How does a small protein grip a surface where negative charges, exposed backbone and oily side chains all call for different partners? This site on an ATP-dependent DNA helicase from Bacteria candidate phyla poses that problem, mixing glutamates with small polar residues and leucines. Any polar group that a binder covers gives up water and needs something in return.

Target sequence: MKESEKIEFKKSPGEWKEIVETVCAFANTEGGKSYIGVSNSGKILGTNIGKSTIEDLTNKIVNNTEPKVYPKISTEKIENKDVIVIDVAKSVTNLFLPLEDHLIPLLQKHSSGLNT

Starting minibinder, 94 residues: ETLLELTRRALRVLKSKGPYRKALKKFIKVFKKIYKYFKKAGPRLKRKIRQEIVNIRYFARRMIRKPRLYRRLAKRVIKALKKMIKVLEKEQQQ

Predicted complex (target, then binder):
């Protein structure tokens, strides 16, 4: 699978802080999809989907967005592995989303790719 | 230098012809200044541009992490910068 400006990959639901940021950005722009259980390179890894996995992820998104974003969350089998799909529609009203606490710093992690 | 001038400069950097790595480096430097101004802005202006600031920050981080997507992501940032410029021009006229 390939990433695009409207398609983002995450390895697991544990990356919920980055997922919230993605959801906000997609809602504020043109919409998009986040695939959970896919590596950065687009390899299908799959993810364990327990009884509460979808509910917990939904709650983290809803409770950490302002106004609340209610994305469409489903599961798909890709290469016989379970993948979570978060489908975010473009917001009609342009959401005002939190900038604090759970947002990833802009230039953390060395920025080594830009210094040379 | 005003926030409007900084925002216009950021737009010119992303639209420039040349190596994307140099353009991205210059853009990040300018955007840091934009973000600093945004954090000090009054609540009314913050409300008007917060959405675009959040979007730009997200797509800028993706450009840093995924240079292969630079051209596509830069289009998103350019769109957001243009919206900011319109808001800032309107505020200046008031």
């Amino acid at each position: 699978m390939k990433e695009s400006e409207k398609i983002e990959f995450k390895k697991s639901p544990g990356e919920w802080k980055e997922i919230v940021e993605t959801v906000c950005a997609f809602a504020n722009t043109e919409g998009g999809k986040s695939y959970i259980g896919v590596s950065n390179s687009g390899k299908i890894l799959g993810t364990n989907i327990g009884k509460s996995t979808i509910e917990d992820l939904t709650n983290k998104i809803v409770n950490n967005t302002e106004p609340k974003v209610y994305p469409k969350i489903s599961t798909e089998k890709i290469e016989n592995k379970d993948v979570i799909v978060i489908d975010v529609a473009k917001s009609v009203t342009n959401l005002f989303l939190p900038l604090e606490d759970h947002l990833i710093p802009l230039l953390q992690k060395h920025s080594s790719g830009l210094n040379t | 230098e005003t926030l409007l001038e900084l925002t216009r400069r950021a737009l010119r950097v992303l639209k420039s012809k040349g190596p994307y790595r140099k353009a991205l480096k210059k853009f990040i430097k300018v955007f840091k200044k934009i973000y600093k101004y945004f954090k000090k802005a009054g609540p009314r202006l913050k409300r008007k541009i917060r959405q675009e600031i959040v979007n730009i920050r997200y797509f800028a981080r993706r450009m840093i992490r995924k240079p292969r997507l630079y051209r596509r992501l830069a289009k998103r940032v350019i769109k957001a910068l243009k919206k900011m410029i319109k808001v800032l021009e309107k505020e200046q006229q008031q």

All structures and binding changes here come from a prediction model's assessment of each variant's interface, not from measurement. Each candidate is made from, and compared with, the best design so far. Mutated residues are always the binder's, and the partners they touch are the target's.

## Candidate 1: Ile28

Q: Ile28, in helix 2, rests against target Leu107. What does Ile28 to Met do?

A: The ranking hardly moves, so Ile stays. Met28 finds no lasting contact, while binder Lys66 gains a salt bridge to Glu3. The Leu107 contact may be dispensable.

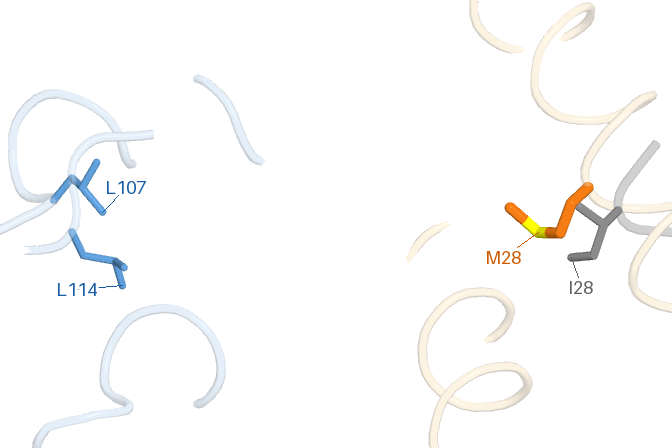
Ile28 to Met near target Leu107 and Leu114, with the old side chain gray, the new one orange and target residues blue. Only one of the repeated predictions is pictured each time, with dashes for its possible hydrogen bonds; only those that persist from model to model count as bonds in the text.

## Candidate 2: Val54

Q: Val54, in helix 3, just grazes target Leu97. How does Val54 to Lys fare?

A: It ranks lower and is dropped. No reliable pose emerges, but a long, charged side chain plausibly fits poorly beside a leucine.

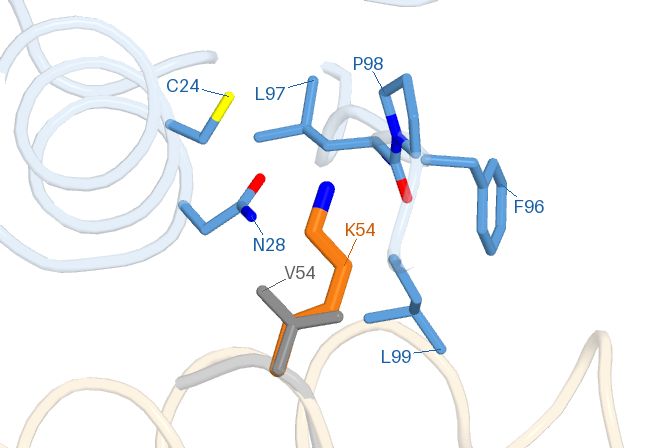
Val54 to Lys, overlaid on the earlier pose, near target Asn28, Phe96 and Leu97.

## Candidate 3: Arg61 and Arg62

Q: In helix 3, Arg61 salt-bridges target Glu21 and touches Ile104 and Leu106. Arg62 salt-bridges Glu3, touches Glu8 and hydrogen-bonds to the backbone of Ser4, Glu5 and Ile7. What follows from Arg61 to Lys with Arg62 to Lys?

A: The modelled interface improves, and both carry forward. Lys61 keeps Glu21 and Leu106. Lys62 still bonds to Ser4 and Ile7 but moves its salt bridge to Glu8, while binder Arg65 pairs with Glu3. The rearranged charge pairs may help, though neither mutation can be credited alone.

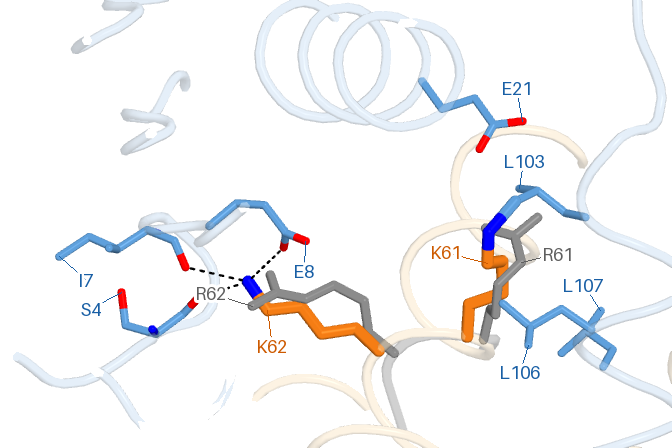
Arg61 to Lys and Arg62 to Lys near target Ser4, Ile7, Glu8, Glu21 and Leu106.

## Candidate 4: Val54 and Lys62

Q: Val54 now has no stable contact, and Lys62 engages target Glu3, Ser4, Ile7 and Glu8. What about Val54 to Lys with Lys62 to Arg?

A: The pair ranks far lower and is discarded, with no dependable pose. Lys54 is the likelier culprit, since it also lowers the ranking alone.

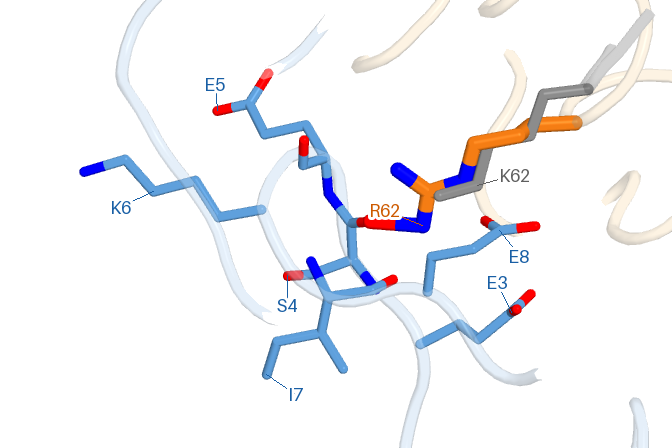
Lys62 to Arg beside the target stretch from Glu3 to Glu8.

## Candidate 5: Phe59 and Leu73

Q: Phe59, in helix 3, lies against target Thr29, and Leu73, in helix 4, against Glu5. How do Phe59 to Asn and Leu73 to Tyr fare together?

A: The modelled interface deteriorates sharply, and neither is kept. The binder cannot be placed confidently. Lost nonpolar surface at 59, added bulk at 73, or both could be responsible.

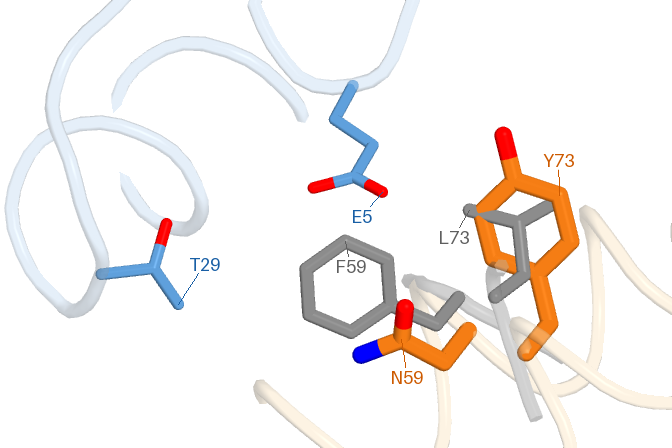
Phe59 to Asn and Leu73 to Tyr with target Glu5 and Thr29.

## Candidate 6: Arg76

Q: Arg76, in helix 4, forms salt bridges with target Glu5 and Glu30. What does Arg76 to Val do?

A: It ranks higher and is adopted. Val76 nestles against Glu5 and Thr29. Exposed salt bridges compete with water and restrain flexible side chains, so compact packing may be worth more here.

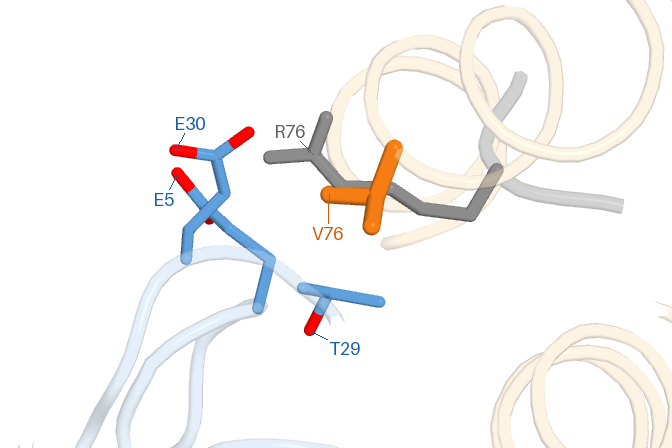
Arg76 to Val with target Glu5, Thr29 and Glu30.

## Candidate 7: Lys62

Q: Lys62 pairs with target Glu8, touches Glu3 and bonds to the Ser4 and Ile7 backbone. What happens with Lys62 to Leu?

A: The candidate ranks much lower, so Lys remains. There is no trustworthy pose, probably because leucine's side chain offers neither charge nor hydrogen bonds.

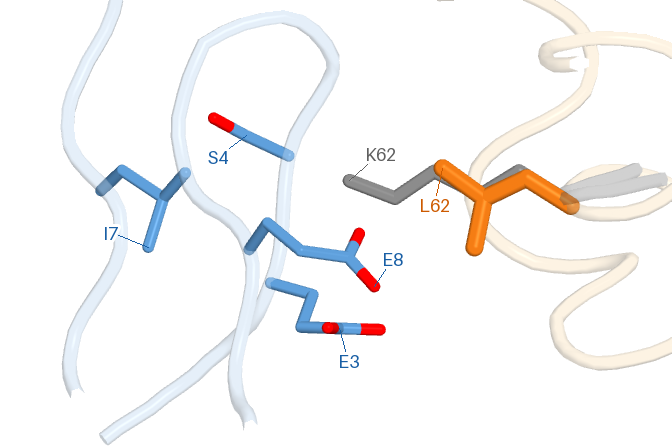
Lys62 to Leu, overlaid on the earlier pose, near target Glu3, Ser4, Ile7 and Glu8.

## Candidate 8: Pro43 and Lys62

Q: Pro43, in helix 3, has no regular target partner, while Lys62 holds the contacts just described. What comes of Pro43 to Lys with Lys62 to Arg?

A: The modelled interface improves, and both are kept. Arg62 salt-bridges Glu3, touches Glu8 and retains the backbone bonds. Binder Tyr58 switches its hydrogen bond from Glu8 to Thr22. Arginine may fit better, or replacing proline may steady the helix; this pair cannot separate the two.

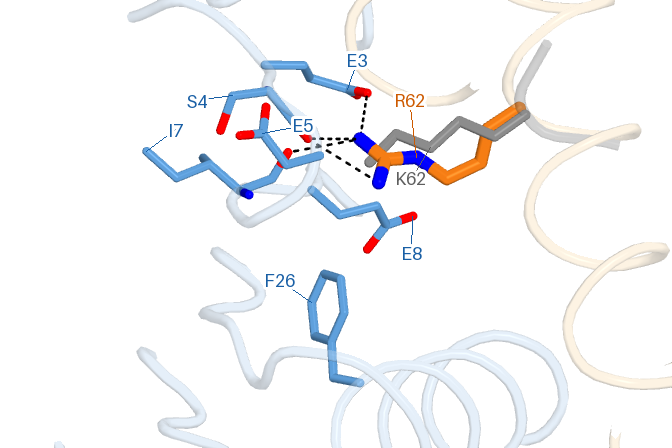
Lys62 to Arg near target Glu3, Ser4, Ile7 and Glu8.

## Candidate 9: Arg62

Q: Arg62 now spans target Glu3, Ser4, Ile7 and Glu8. What does Arg62 to Lys do alone?

A: It ranks lower, and Arg stays. Lys62 returns its salt bridge to Glu8, and binder Tyr58 trades Thr22 for Glu8. This isolates a preference for arginine in this design, perhaps because its broad guanidinium group serves Glu3 and the backbone together.

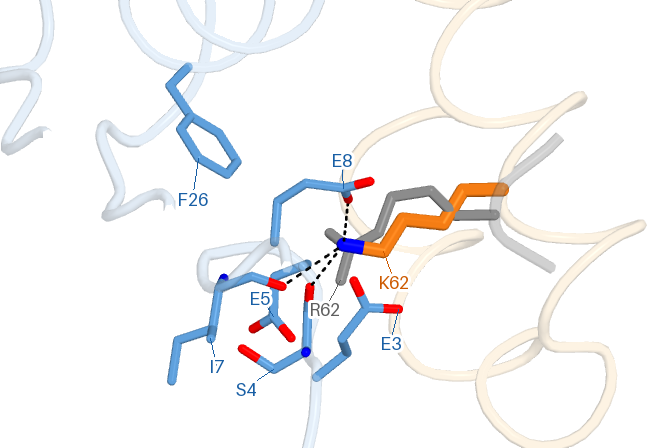
Arg62 to Lys near target Glu3, Ser4, Ile7 and Glu8.

## Candidate 10: Thr2

Q: Thr2 sits in a loop and makes no consistent target contact. What is the effect of Thr2 to Ser?

A: The modelled interface is essentially unchanged, and Thr is retained. Ser2 also lacks a partner, which likely explains the indifference.

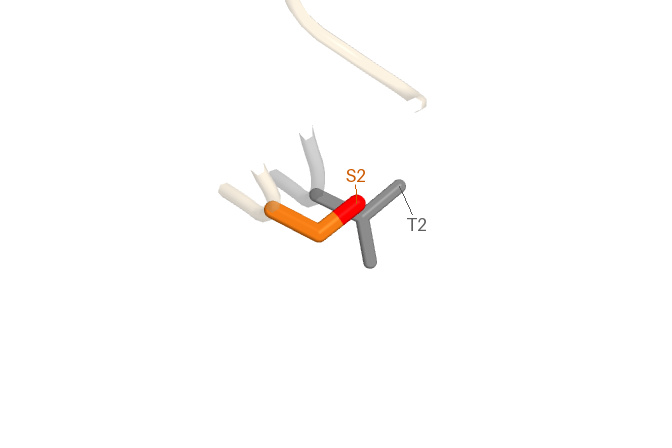
Thr2 to Ser, with no target residue close enough to draw.

## Candidate 11: Arg62

Q: Arg62 links target Glu3 with the Ser4 and Ile7 backbone. How does Arg62 to Ser fare?

A: It ranks far lower and is set aside, without a reliable pose. Serine can hydrogen-bond, but it is uncharged and probably too short to reach these partners.

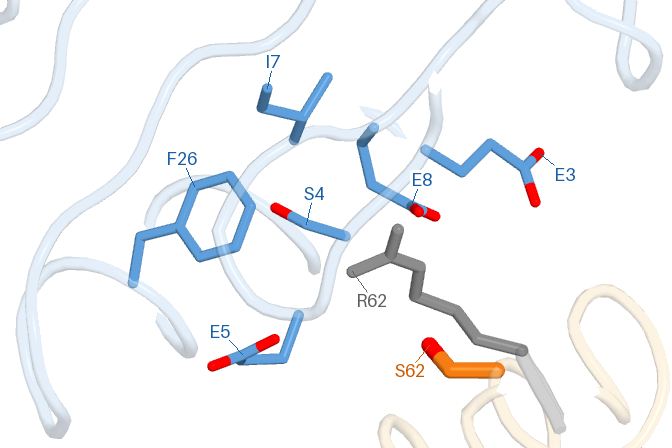
Arg62 to Ser near target Glu3, Ser4, Ile7 and Glu8.

## Candidate 12: Lys61

Q: Lys61 pairs with target Glu21 and lies along Ile104 and Leu106. What does Lys61 to Ile do?

A: The modelled interface deteriorates greatly, so Lys stays. The binder's placement becomes uncertain. Despite the oily neighbours, the charge pair with Glu21 appears to matter most.

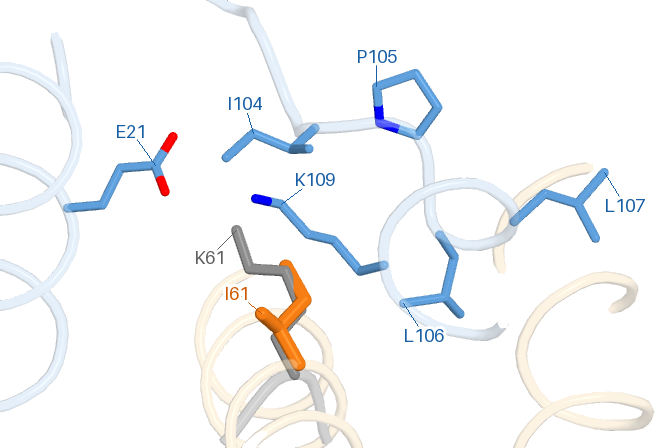
Lys61 to Ile near target Glu21, Ile104 and Leu106.

## Candidate 13: Phe59 and Lys61

Q: Phe59 covers target Thr29, and Lys61 meets Glu21, Ile104 and Leu106. What about Phe59 to Met with Lys61 to Arg?

A: Together they rank far lower and are dropped. The pose shifts, and Met59 only brushes Ala25, while Arg61 keeps lysine's partners. Lost aromatic packing is a plausible cause, consistent with candidate 5, although neither candidate changes Phe59 alone.

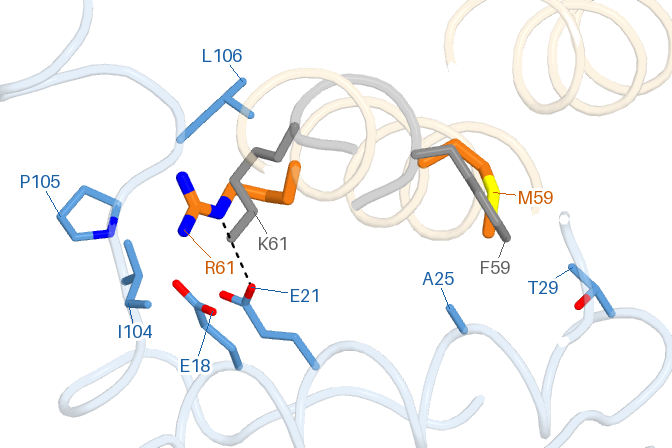
Phe59 to Met and Lys61 to Arg near target Glu21, Ala25, Thr29 and Ile104.

## Candidate 14: Leu24 and Lys66

Q: Leu24, in helix 2, touches target Leu114. Lys66, in a loop, touches Glu3 and Asn40 and bonds to the latter's backbone. What follows from Leu24 to Ile with Lys66 to Trp?

A: The modelled interface deteriorates severely, and neither carries forward. No convincing pose is found. Bulky tryptophan may be unable to replace lysine's polar contact, but Ile24 could contribute.

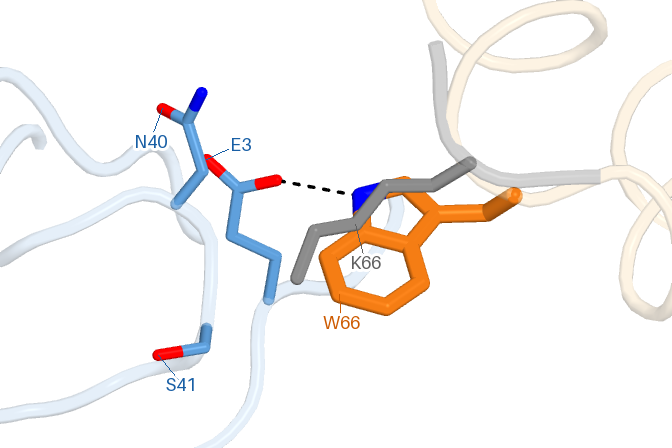
Lys66 to Trp with target Glu3, Asn40 and Ser41.

## Candidate 15: Arg62

Q: Arg62 still reaches target Glu3, Ser4, Ile7 and Glu8. What happens with Arg62 to Ala?

A: Alanine ranks far lower and is rejected, with no dependable pose. Taken with leucine and serine, it suggests that this position needs a long, positive hydrogen-bond donor.

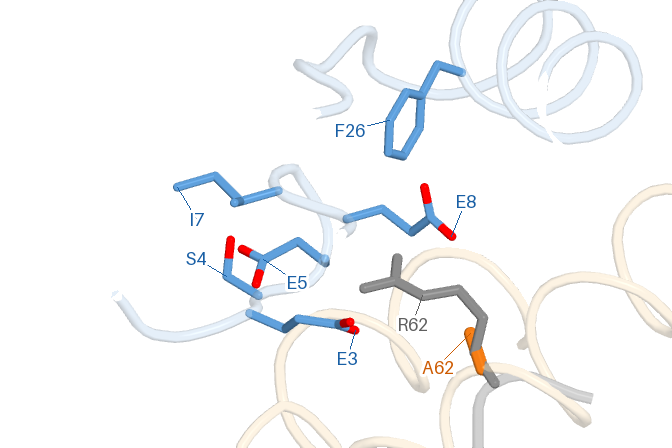
Arg62 to Ala, overlaid on the earlier pose, near target Glu3, Ser4, Ile7 and Glu8.

## Candidate 16: Gln51

Q: Gln51, in helix 3, presses against target Asn28, Asn94 and Phe96. What does Gln51 to Gly do?

A: The modelled interface improves, making this the best design so far. Gly51 only skims Leu95 and Leu97, but binder Asn55 now touches and hydrogen-bonds to Asn28. Removing the side chain may let Asn55 settle there, outweighing losses such as binder Arg50's bond to the Leu97 backbone.

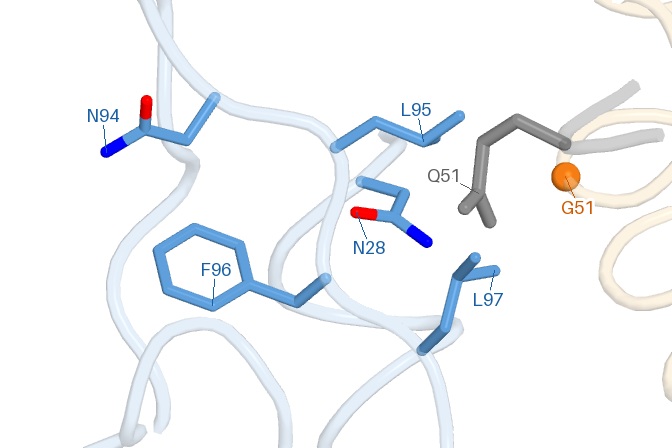
Gln51 to Gly near target Asn28, Asn94, Leu95, Phe96 and Leu97.

## Candidate 17: Lys61 and Arg65

Q: Lys61 pairs with target Glu21. Arg65, also in helix 3, pairs with Glu8 but sits near the target's like-charged Lys10. How do Lys61 to Arg and Arg65 to Ala fare?

A: They rank lower and are not kept. The pose moves; Arg61 holds Glu21 and adds Ile104, while Ala65 has no stable partner. Either the lost charge at 65 or the larger group at 61 could be the cause.

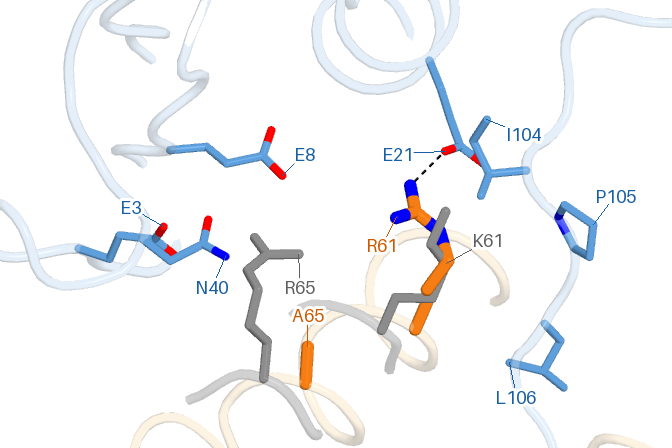
Lys61 to Arg and Arg65 to Ala near target Glu8, Glu21 and Ile104.

## Candidate 18: Leu24 and Arg57

Q: Leu24 touches target Leu114, while Arg57, in helix 3, salt-bridges Glu21 and touches Leu106. What comes of Leu24 to Ile with Arg57 to Lys?

A: The modelled interface deteriorates, so both are dropped. Ile24 keeps Leu114. Lys57 keeps Leu106 but exchanges Glu21 for a bond to the Ile104 backbone. The missing salt bridge is a likely cost, though an effect of Ile24 cannot be excluded.

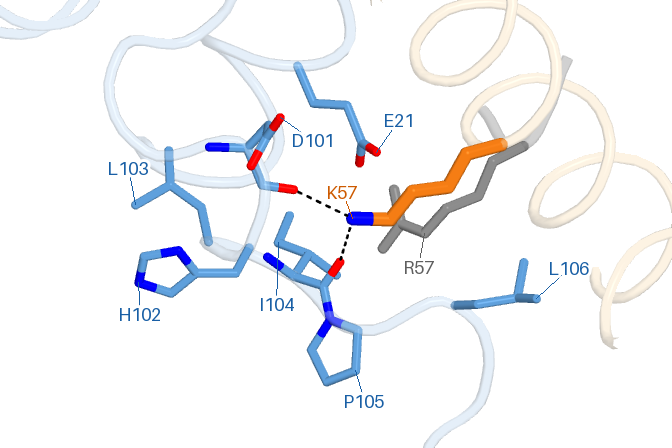
Arg57 to Lys near target Glu21, Ile104 and Leu106.

## Candidate 19: Asn55

Q: Asn55, in helix 3, touches and hydrogen-bonds to target Asn28. What does Asn55 to Thr do?

A: It ranks higher and is kept. Thr55 preserves the hydrogen bond, while binder Tyr58 loses its bond to Thr22 and binder Arg65 its salt bridge to Glu8. These contacts do not explain the gain.

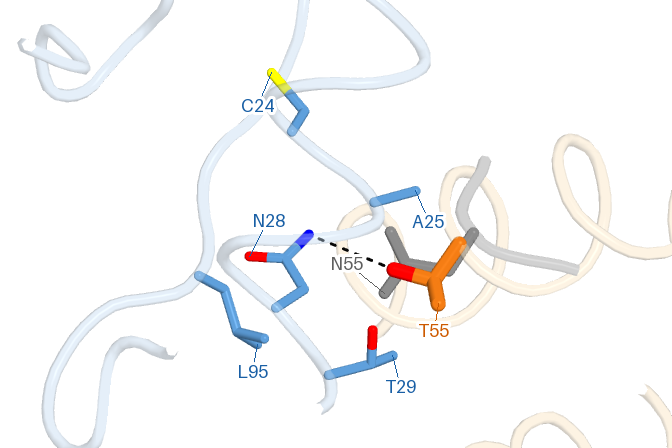
Asn55 to Thr near target Ala25, Asn28 and Thr29.

## The resulting design

Candidate 19 is the best overall, ranking far higher than the start with a confidently predicted interface. It carries Pro43 to Lys, Gln51 to Gly, Asn55 to Thr, Arg61 to Lys and Arg76 to Val.

Final sequence: ETLLELTRRALRVLKSKGPYRKALKKFIKVFKKIYKYFKKAGKRLKRKIRGEIVTIRYFAKRMIRKPRLYRRLAKVVIKALKKMIKVLEKEQQQ

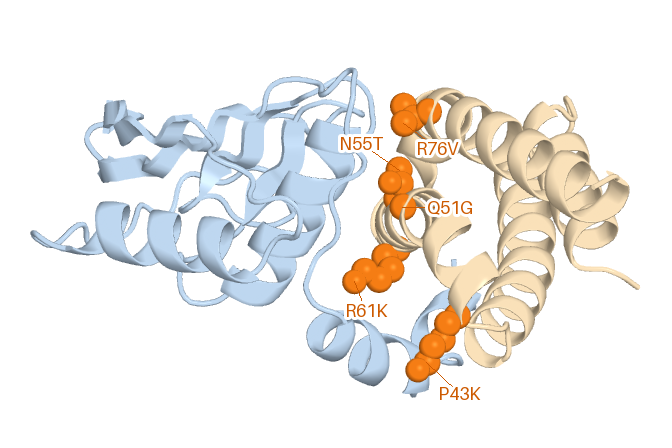
The final complex, with the target pale blue, the binder pale orange and side chains that differ from the start as orange spheres.

## What this target wants

The predictions favor long, positive side chains along binder helix 3. Position 62 prefers arginine, with lysine second, to engage target Glu3 and the Ser4 and Ile7 backbone. Binder Arg57 and Lys61 share target Glu21. Beyond that helix, binder Lys66 bonds to the Asn40 backbone, and binder Arg72 and Lys79 pair with Glu5 and Glu30, respectively.

Between the charges, they favor close-fitting neutral residues: binder Val54 against Leu97, Tyr58 across Glu21, Thr22 and Ala25 with a bond to Glu8, Leu73 against Glu5, and Val76 against Glu5 and Thr29. Near target Asn28, they prefer glycine at 51 and a hydrogen-bonding threonine at 55.

They disfavor uncharged replacements at 61 or 62 and lysine at 54. Paired mutations also argue, less certainly, against replacing binder Arg57, Phe59, Arg65 or Lys66. Yet as position 76 shows, a nearby glutamate does not always call for a positive partner.